# Interface swaps in a minibinder against *Lentzea* carbonic anhydrase

Target, carbonic anhydrase from *Lentzea*: MQRLLDGNKRLLSSQTLHTQTLDQIRRHATGQSPYAQVFGCADSRVPVEAIFDEDFGDVFVTRTAGNVLSEPTIGTIEYGVVALNTPLIMVLGHQSCGAVKAAVEAAKDPAKTPQGALGALVSALVPAAQQVADRGGDVYAAALEAHIRATVATLQGNPVLAGRITDGRLRVVGASYDLATAKVTVY

Starting binder: NRYDEAAEINIEFLYNFIKASYRYAKATEKAYNKGDYEKAIRLFYQLAYSMRWLAEQYEYVLKNFDLDEKYKEKIYKDYEEMLKKFLKLAKKIF

Here is the predicted structure of the unmutated complex.
Amino acid sequence: MQRLLDGNKRLLSSQTLHTQTLDQIRRHATGQSPYAQVFGCADSRVPVEAIFDEDFGDVFVTRTAGNVLSEPTIGTIEYGVVALNTPLIMVLGHQSCGAVKAAVEAAKDPAKTPQGALGALVSALVPAAQQVADRGGDVYAAALEAHIRATVATLQGNPVLAGRITDGRLRVVGASYDLATAKVTVY
Amino acid sequence: NRYDEAAEINIEFLYNFIKASYRYAKATEKAYNKGDYEKAIRLFYQLAYSMRWLAEQYEYVLKNFDLDEKYKEKIYKDYEEMLKKFLKLAKKIF
């Protein structure tokens, strides 16, 4: 975890180390050995490798709009643990998430739920929005935190992962990225 | 214990999916009773998506957490009641 946070600190101080070159790509052509994996949002402003100042092959990344798990994304995360032995899973949300905002509105009025598969994605987030609906303050930040914590809990209960978590070989954490400051804060 | 904490959070989300599904069902029935059948059908499809998430969360909770039998029976009953309401509403609309 500290290595990820150190990369973010370099970003915050404009002291990033990595450029993207063909030589870097060629060095990783024979395999990968990521030291962590990150499950992020698909938001174009949240590129995981850039946020943590990581090189090609350093992190294993899964992304979906609103950090919504599905069977394929869970299988991807399991691969990063079982096949690649990553000792850390970070579930990384971000403030001003469009999917979370849509879920807050749908929790107030079900008719505001988008149609189609986008509506299915938004409806996955509605329970987190409902959990915090009666709280004062920043409801969007609260809904995001509730969803990220629920996602962490889902992964912690996963039987493929649970033995490694119990043995201290794997840690699952939740975090948020602030679009305005570029800071990652662990929950 | 992180495993027990994970179980509690996932059960809470199961019941939040039940609550979300009831809210979609209520909105669907309201639109239907007003004669706004296009809106009722649209909301019914959103209810169906919510029921799909509910079914996935229900299966996940029962597969991955070792709950006592009385607690499993309560969860099953609450899930079954929501499923019955979904099916009743489907028959009303179609």
């Amino acid at each position: 975890m500290q290595r990820l946070l150190d990369g973010n600190k370099r970003l915050l101080s404009s002291q990033t180390l990595h450029t993207q070159t063909l030589d870097q790509i060629r060095r990783h052509a024979t395999g990968q050995s990521p030291y962590a994996q990150v499950f992020g949002c698909a938001d174009s402003r949240v590129p995981v490798e850039a946020i943590f100042d990581e090189d090609f092959g350093d992190v294993f990344v899964t992304r979906t709009a609103g950090n919504v798990l599905s069977e394929p994304t869970i299988g991807t995360i399991e691969y990063g643990v079982v096949a690649l032995n990553t000792p850390l899973i970070m579930v990384l949300g971000h403030q001003s998430c469009g999917a979370v905002k849509a879920a807050v509105e749908a929790a107030k009025d079900p008719a505001k739920t988008p149609q189609g598969a986008l509506g299915a994605l938004v409806s996955a987030l509605v329970p987190a929005a409902q959990q915090v609906a009666d709280r004062g303050g920043d409801v969007y930040a609260a809904a995001l935190e509730a969803h990220i914590r629920a996602t962490v809990a889902t992964l912690q209960g996963n039987p493929v992962l649970a033995g490694r978590i119990t043995d201290g070989r794997l840690r699952v954490v939740g975090a948020s990225y602030d679009l305005a400051t570029a800071k990652v804060t662990v929950y | 214990n992180r495993y027990d904490e994970a179980a509690e959070i996932n059960i809470e989300f199961l019941y939040n999916f039940i609550k979300a599904s009831y809210r979609y069902a209520k909105a669907t029935e309201k639109a239907y009773n007003k004669g706004d059948y296009e809106k009722a059908i649209r909301l019914f499809y959103q209810l169906a998506y919510s029921m799909r998430w509910l079914a996935e969360q229900y299966e996940y909770v029962l597969k991955n957490f070792d709950l006592d039998e009385k607690y499993k029976e309560k969860i099953y009953k609450d899930y079954e009641e929501m499923l019955k309401k979904f099916l009743k509403l489907a028959k009303k609309i179609f």

Every structure and binding outcome described here was predicted by computation, and none was measured.

## The helical binding face

The first trial introduced F17M, R23D and Y24F into binder helix 1 and L43V into helix 2. Predicted binding was far weaker than for the starting design, the initial baseline. The swaps removed the groups that had hydrogen-bonded to the target's A107 backbone (from R23) and T113 (from Y24). No reliable complex emerged, so the loss could not be traced to one swap.

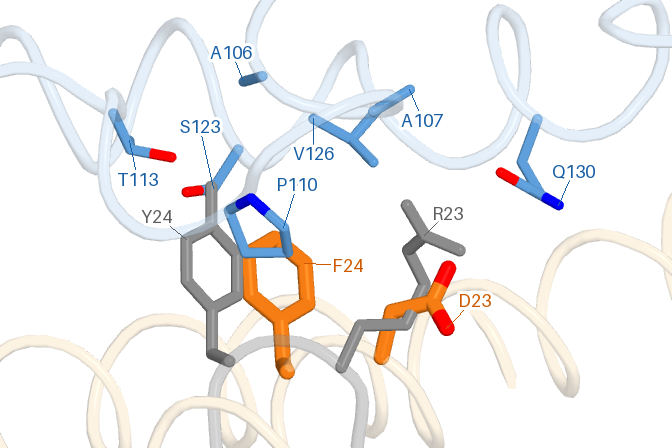
Binder swaps Y24F and R23D near target A107 and T113, with old side chains gray, new ones orange and target residues blue. Dashes in these pictures mark polar contacts in a single prediction; the text follows the consensus of the predictions, so the two can differ.

F13Y, A20Q, L43F and the loop swap F65Y were strongly disfavored by the calculation. Binder F13 had rested against target P127 and A150, and L43 against P110 and A111. Extra polarity or bulk may have suited these small nonpolar residues poorly, although the variant's placement was uncertain.

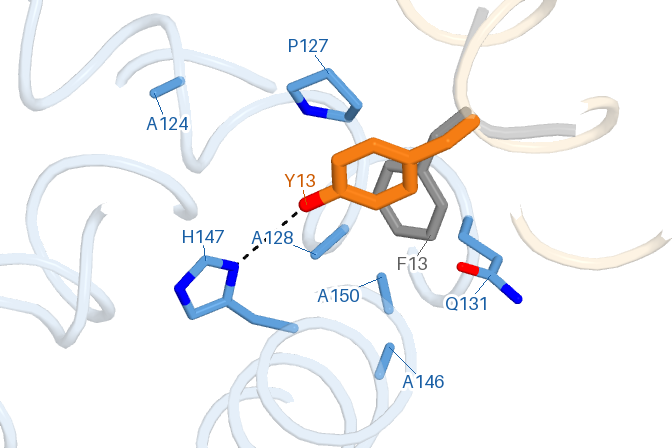
Binder swap F13Y beside target P127, A128 and A150.

A variant carrying N10A, N16A, Y24W and Y49H ranked lower than the baseline. Alanine could not reproduce the side-chain hydrogen bonds from binder N10 to target T154 and the A153 backbone, and tryptophan lacked the hydroxyl of Y24. The new contacts could not be determined.

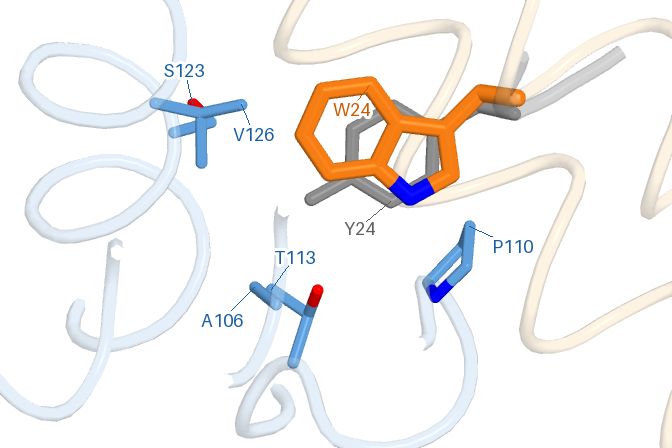
Binder swap Y24W near target P110, T113 and S123.

## Around target P127

Combining N16I, F17Y, L43M and N64M was predicted to weaken binding greatly. Binder N16 and F17 had both lain against target P127, with F17 also reaching A124. Burying a new hydroxyl there might have been costly, but there was no dependable pose to confirm this.

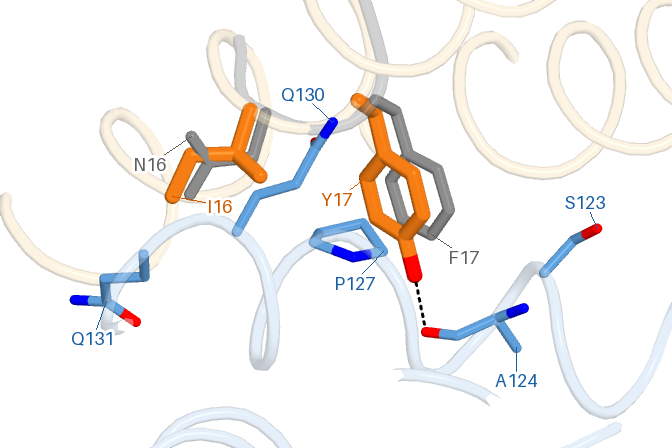
Binder swaps N16I and F17Y around target A124 and P127.

The next trial, E12Y, F17P, A20H and N64T, ranked far lower. Proline removed the ring that had covered target A124 and P127 and, lacking a backbone amide hydrogen, may have distorted binder helix 1. The binding geometry remained unresolved.

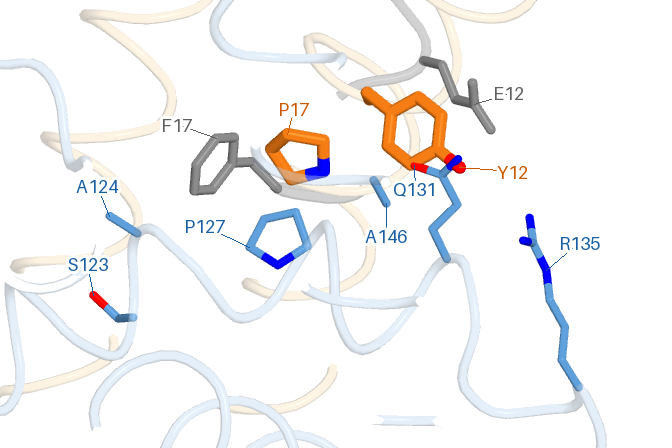
Binder swaps E12Y and F17P, laid onto the baseline pose, near target P127 and Q131.

N16A with F17Q left predicted binding about unchanged, and the pair was not kept. Binder Q17 touched target P127 but not A124, while A16 met P127 and Q131 and hydrogen-bonded through its backbone to Q130. The aromatic ring at position 17 thus appeared dispensable, at least in this pairing.

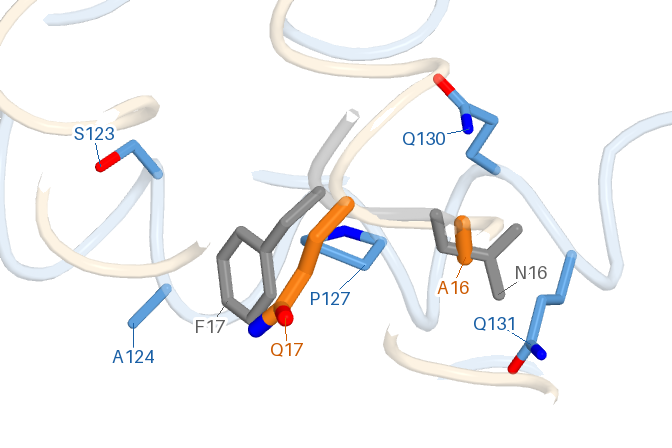
Binder swaps N16A and F17Q with target P127, Q130 and Q131.

## Target A107 to S123 and the interface edges

The calculation heavily disfavored F17M, R23Y, R42E and Y60F together. Binder R23 had hydrogen-bonded to the target backbone at A107, and Y60 at T154 and N158. Both lost their original bonding groups, a possible cause that the uncertain model could not establish.

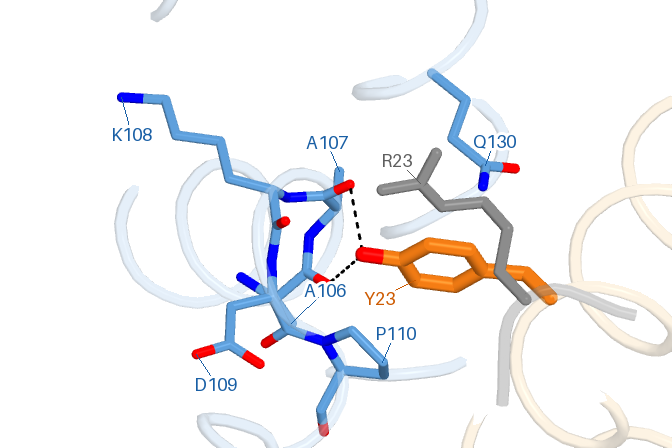
Binder swap R23Y beside target A107, K108 and P110.

N10L, E12K, R23M and Y24K ranked level with the baseline and were not carried forward. Binder L10 traded hydrogen bonds for packing on target A153 and T154, and M23 only grazed A107. Binder K24 bonded to target S123 instead of T113, while K12 settled against Q131. These gains may have offset the losses.

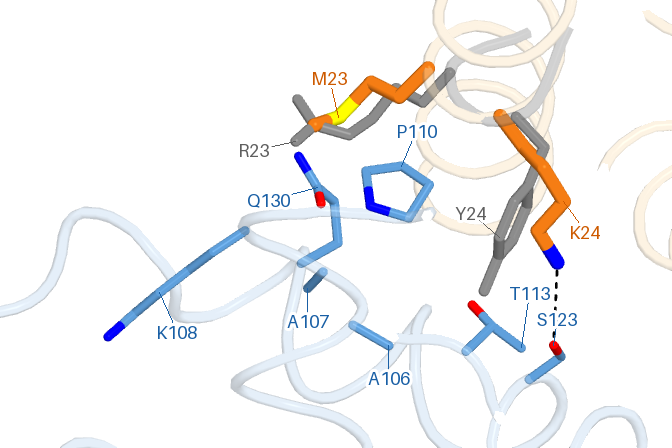
Binder swaps Y24K and R23M near target A107, T113 and S123.

With R2F and A20I, the design was expected to be a weaker binder. Removing the like-charge pairing of binder R2 with target R171 was therefore not sufficient. Binder A20 had only brushed target V126 and Q130, and a branched isoleucine may have crowded them, but no trustworthy pose was obtained.

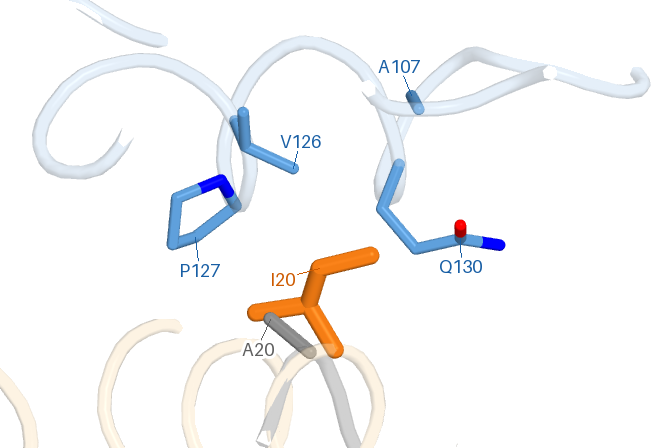
Binder swap A20I facing target V126, P127 and Q130.

Predicted binding was much weaker after R2N, N16T, Y24V and Q46N. Binder Y24 and Q46 had both leaned on target T113. Valine lacked tyrosine's reach and hydroxyl and, like threonine, is a relatively poor helix former. Either effect could have mattered, as the complex was too uncertain to interpret.

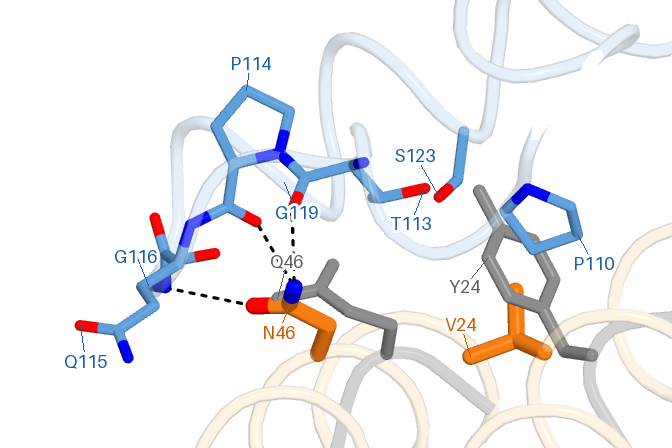
Binder swaps Q46N and Y24V near target P110, T113 and P114.

R42D and Q46N, both in helix 2, were predicted to strengthen binding and entered the baseline. Binder D42 stayed against target Q115, and the shorter amide of N46 hydrogen-bonded to the backbone of T113 rather than P114. These similar contacts did not clearly explain the gain, but the result suggested that the preceding loss involved swaps other than Q46N.

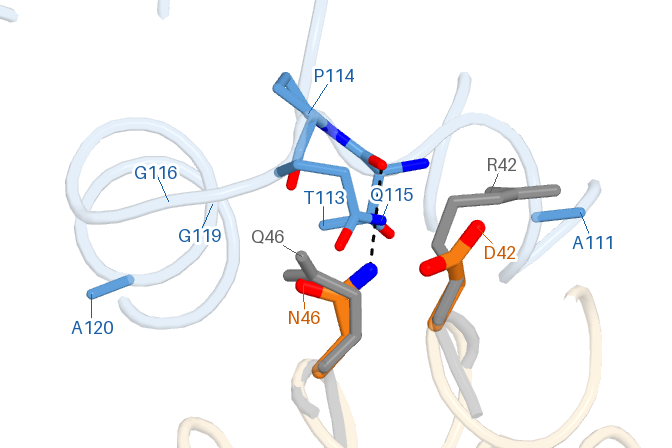
Binder swaps Q46N and R42D along target T113, P114 and Q115.

Against this new baseline, Y24R with the reversal N46Q ranked far lower. Both replaced binder residues had packed against target T113 and hydrogen-bonded to it. Disturbing them together may have loosened the hold on this loop, although the variant could not be placed reliably.

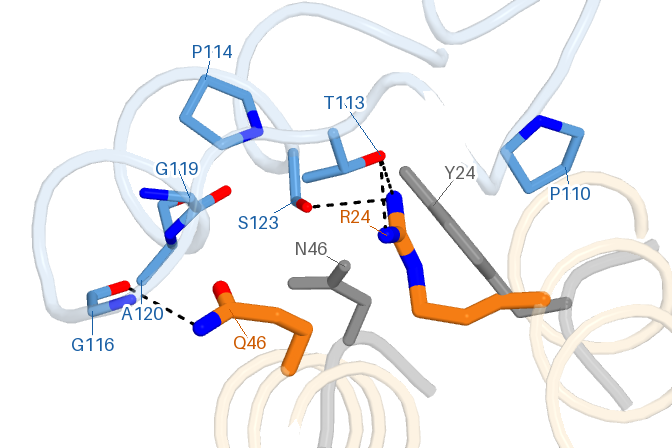
Binder swaps Y24R and N46Q around target P110, T113 and P114.

## The target helices bearing A124 and T154

R2V, F17Q, E56R and Y60K were favored by the calculation, and all were carried forward. Binder V2 rested on target Q156, with the like-charge pairing near R171 gone, and Q17 retained contact with P127. In binder helix 2, K60 lay against target T154 without tyrosine's hydrogen bonds, and R56 made no lasting contact. Relief of repulsion may have contributed, but no swap was tested alone.

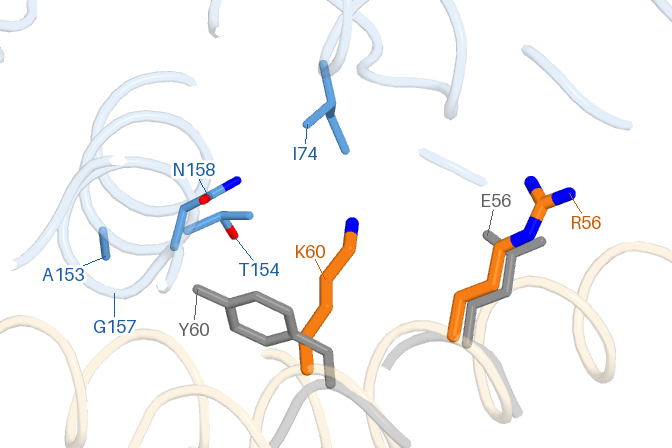
Binder swaps Y60K and E56R with target T154, G157 and N158.

I9E, N10H, Y49H and K63V were predicted to weaken binding sharply. Binder I9 had packed against target A150 and A153, which E9 scarcely reached, suggesting that a carboxylate suited this nonpolar patch poorly. Binder H10 touched target A153 and T154, and H49 gained a hydrogen bond to the G116 backbone, evidently without compensating. V63 had no stable target contact.

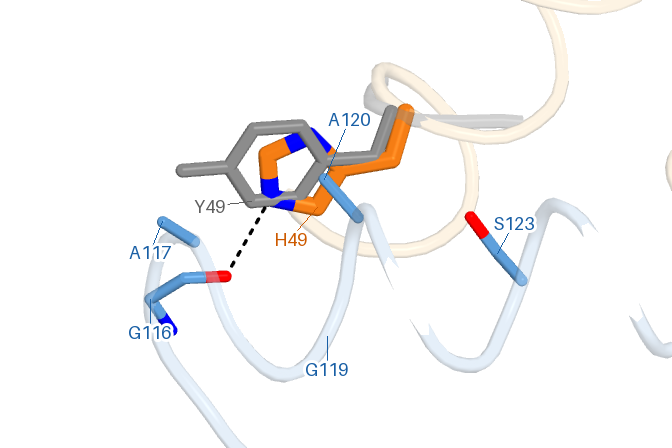
Binder swap Y49H beside target G116, G119 and A120.

The set N10Q, F13T, Q57R and D68E ranked higher and became the baseline. The longer amide of binder Q10 hydrogen-bonded to the target's A153 backbone, and R57 reached from helix 2 to the A124 backbone, whereas Q57 had lacked a steady partner. Binder T13 largely gave up phenylalanine's packing, and loop residue E68 made no persistent contact. Binder Q17 also gained a bond to the target's S123 backbone as W53 lost its bond to S123. The added backbone bonds plausibly outweighed the lost packing.

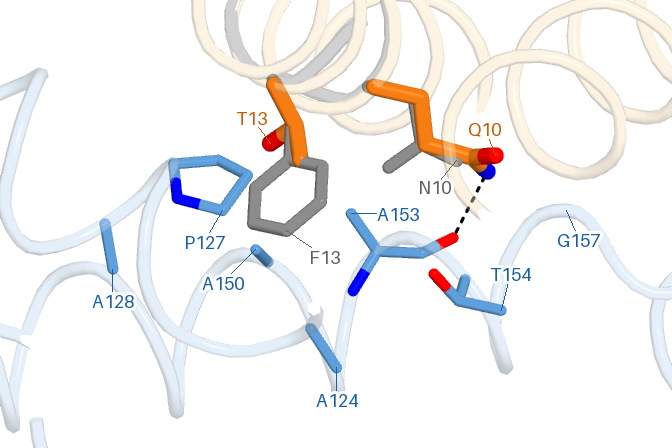
Binder swaps N10Q and F13T near target P127, A150, A153 and T154.

Predicted binding was weaker with I9L and Y24H. Binder L9 kept the target's A150 and A153 and added R149, but H24 touched only P110, perhaps being too short for T113. Binder Q10 changed partners, and Q17 and R57 lost their bonds to the target backbone, so the cost may have been spread across the interface.

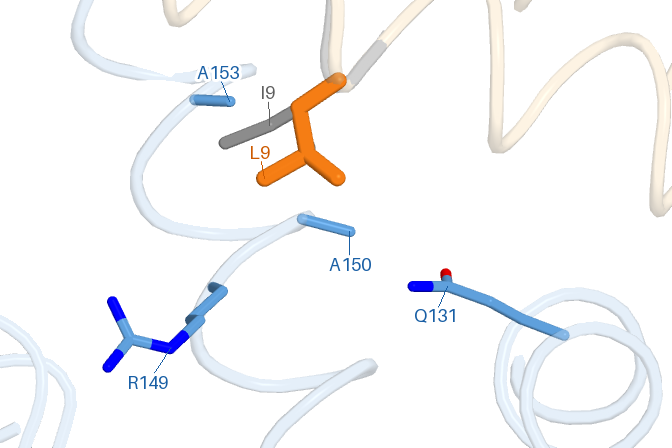
Binder swap I9L against target R149, A150 and A153.

A6G with the reversal Q17F was strongly disfavored by the calculation. Glycine nearly abolished the contact of binder position 6 with target A153 and may have destabilized helix 1. Binder F17 regained packing on target A124 but could not bond to the S123 backbone, and R57 switched from A124 to T154. Since earlier baselines had accommodated F17, phenylalanine alone could not safely be blamed.

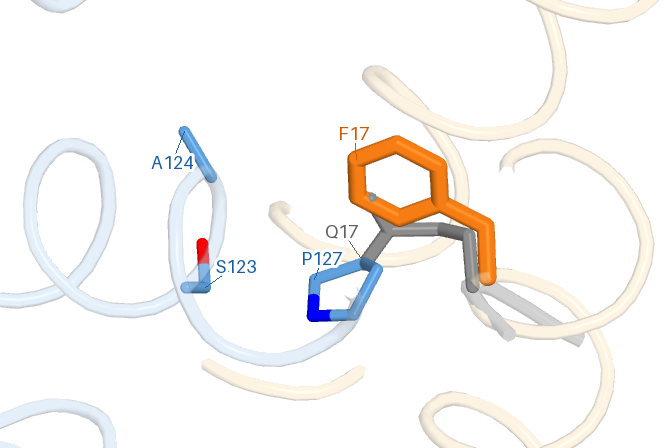
Binder swap Q17F beside target S123, A124 and P127.

## The interface as a whole

The best design carried R2V, N10Q, F13T, F17Q, R42D, Q46N, E56R, Q57R, Y60K and D68E, and was expected to be a far stronger binder than the starting design.

Final binder: NVYDEAAEIQIETLYNQIKASYRYAKATEKAYNKGDYEKAIDLFYNLAYSMRWLARRYEKVLKNFDLEEKYKEKIYKDYEEMLKKFLKLAKKIF

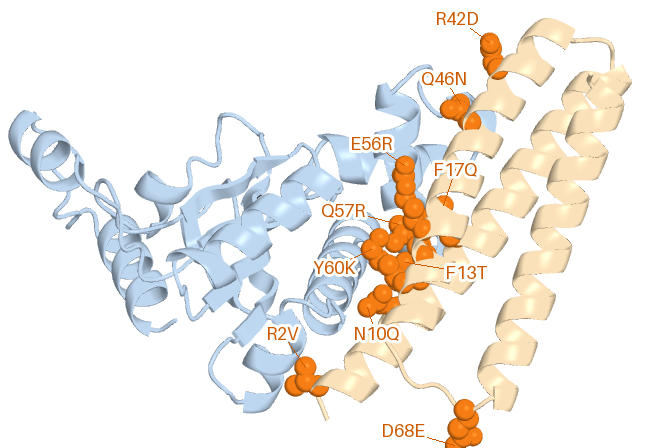
The final complex, with the target pale blue, the binder pale orange and side chains that differ from the start as orange spheres.

Overall, the predictions favored nonpolar packing on the target's alanines and prolines, combined with hydrogen bonds to its backbone. Binder A6 and I9 covered the target's A150–A153 patch, A27 and L43 met P110, and the aromatic Y49 and W53 lay over the stretch from G116 to A124. Binder Y24 supplied both packing and a hydrogen bond at target T113, although lysine was tolerated in one combination.

The favored polar residues were amides at binder positions 10, 17 and 46 and arginine at 57, all reaching the target backbone. They were accompanied by an uncharged residue at position 2, aspartate at 42 and lysine at 60. The predictions disfavored combinations that put glycine or proline into helix 1, a charge at position 9, a larger residue at 20 or any tested replacement at 43, as well as most that replaced Y24. Because every trial combined swaps, these position-level preferences remain inferences.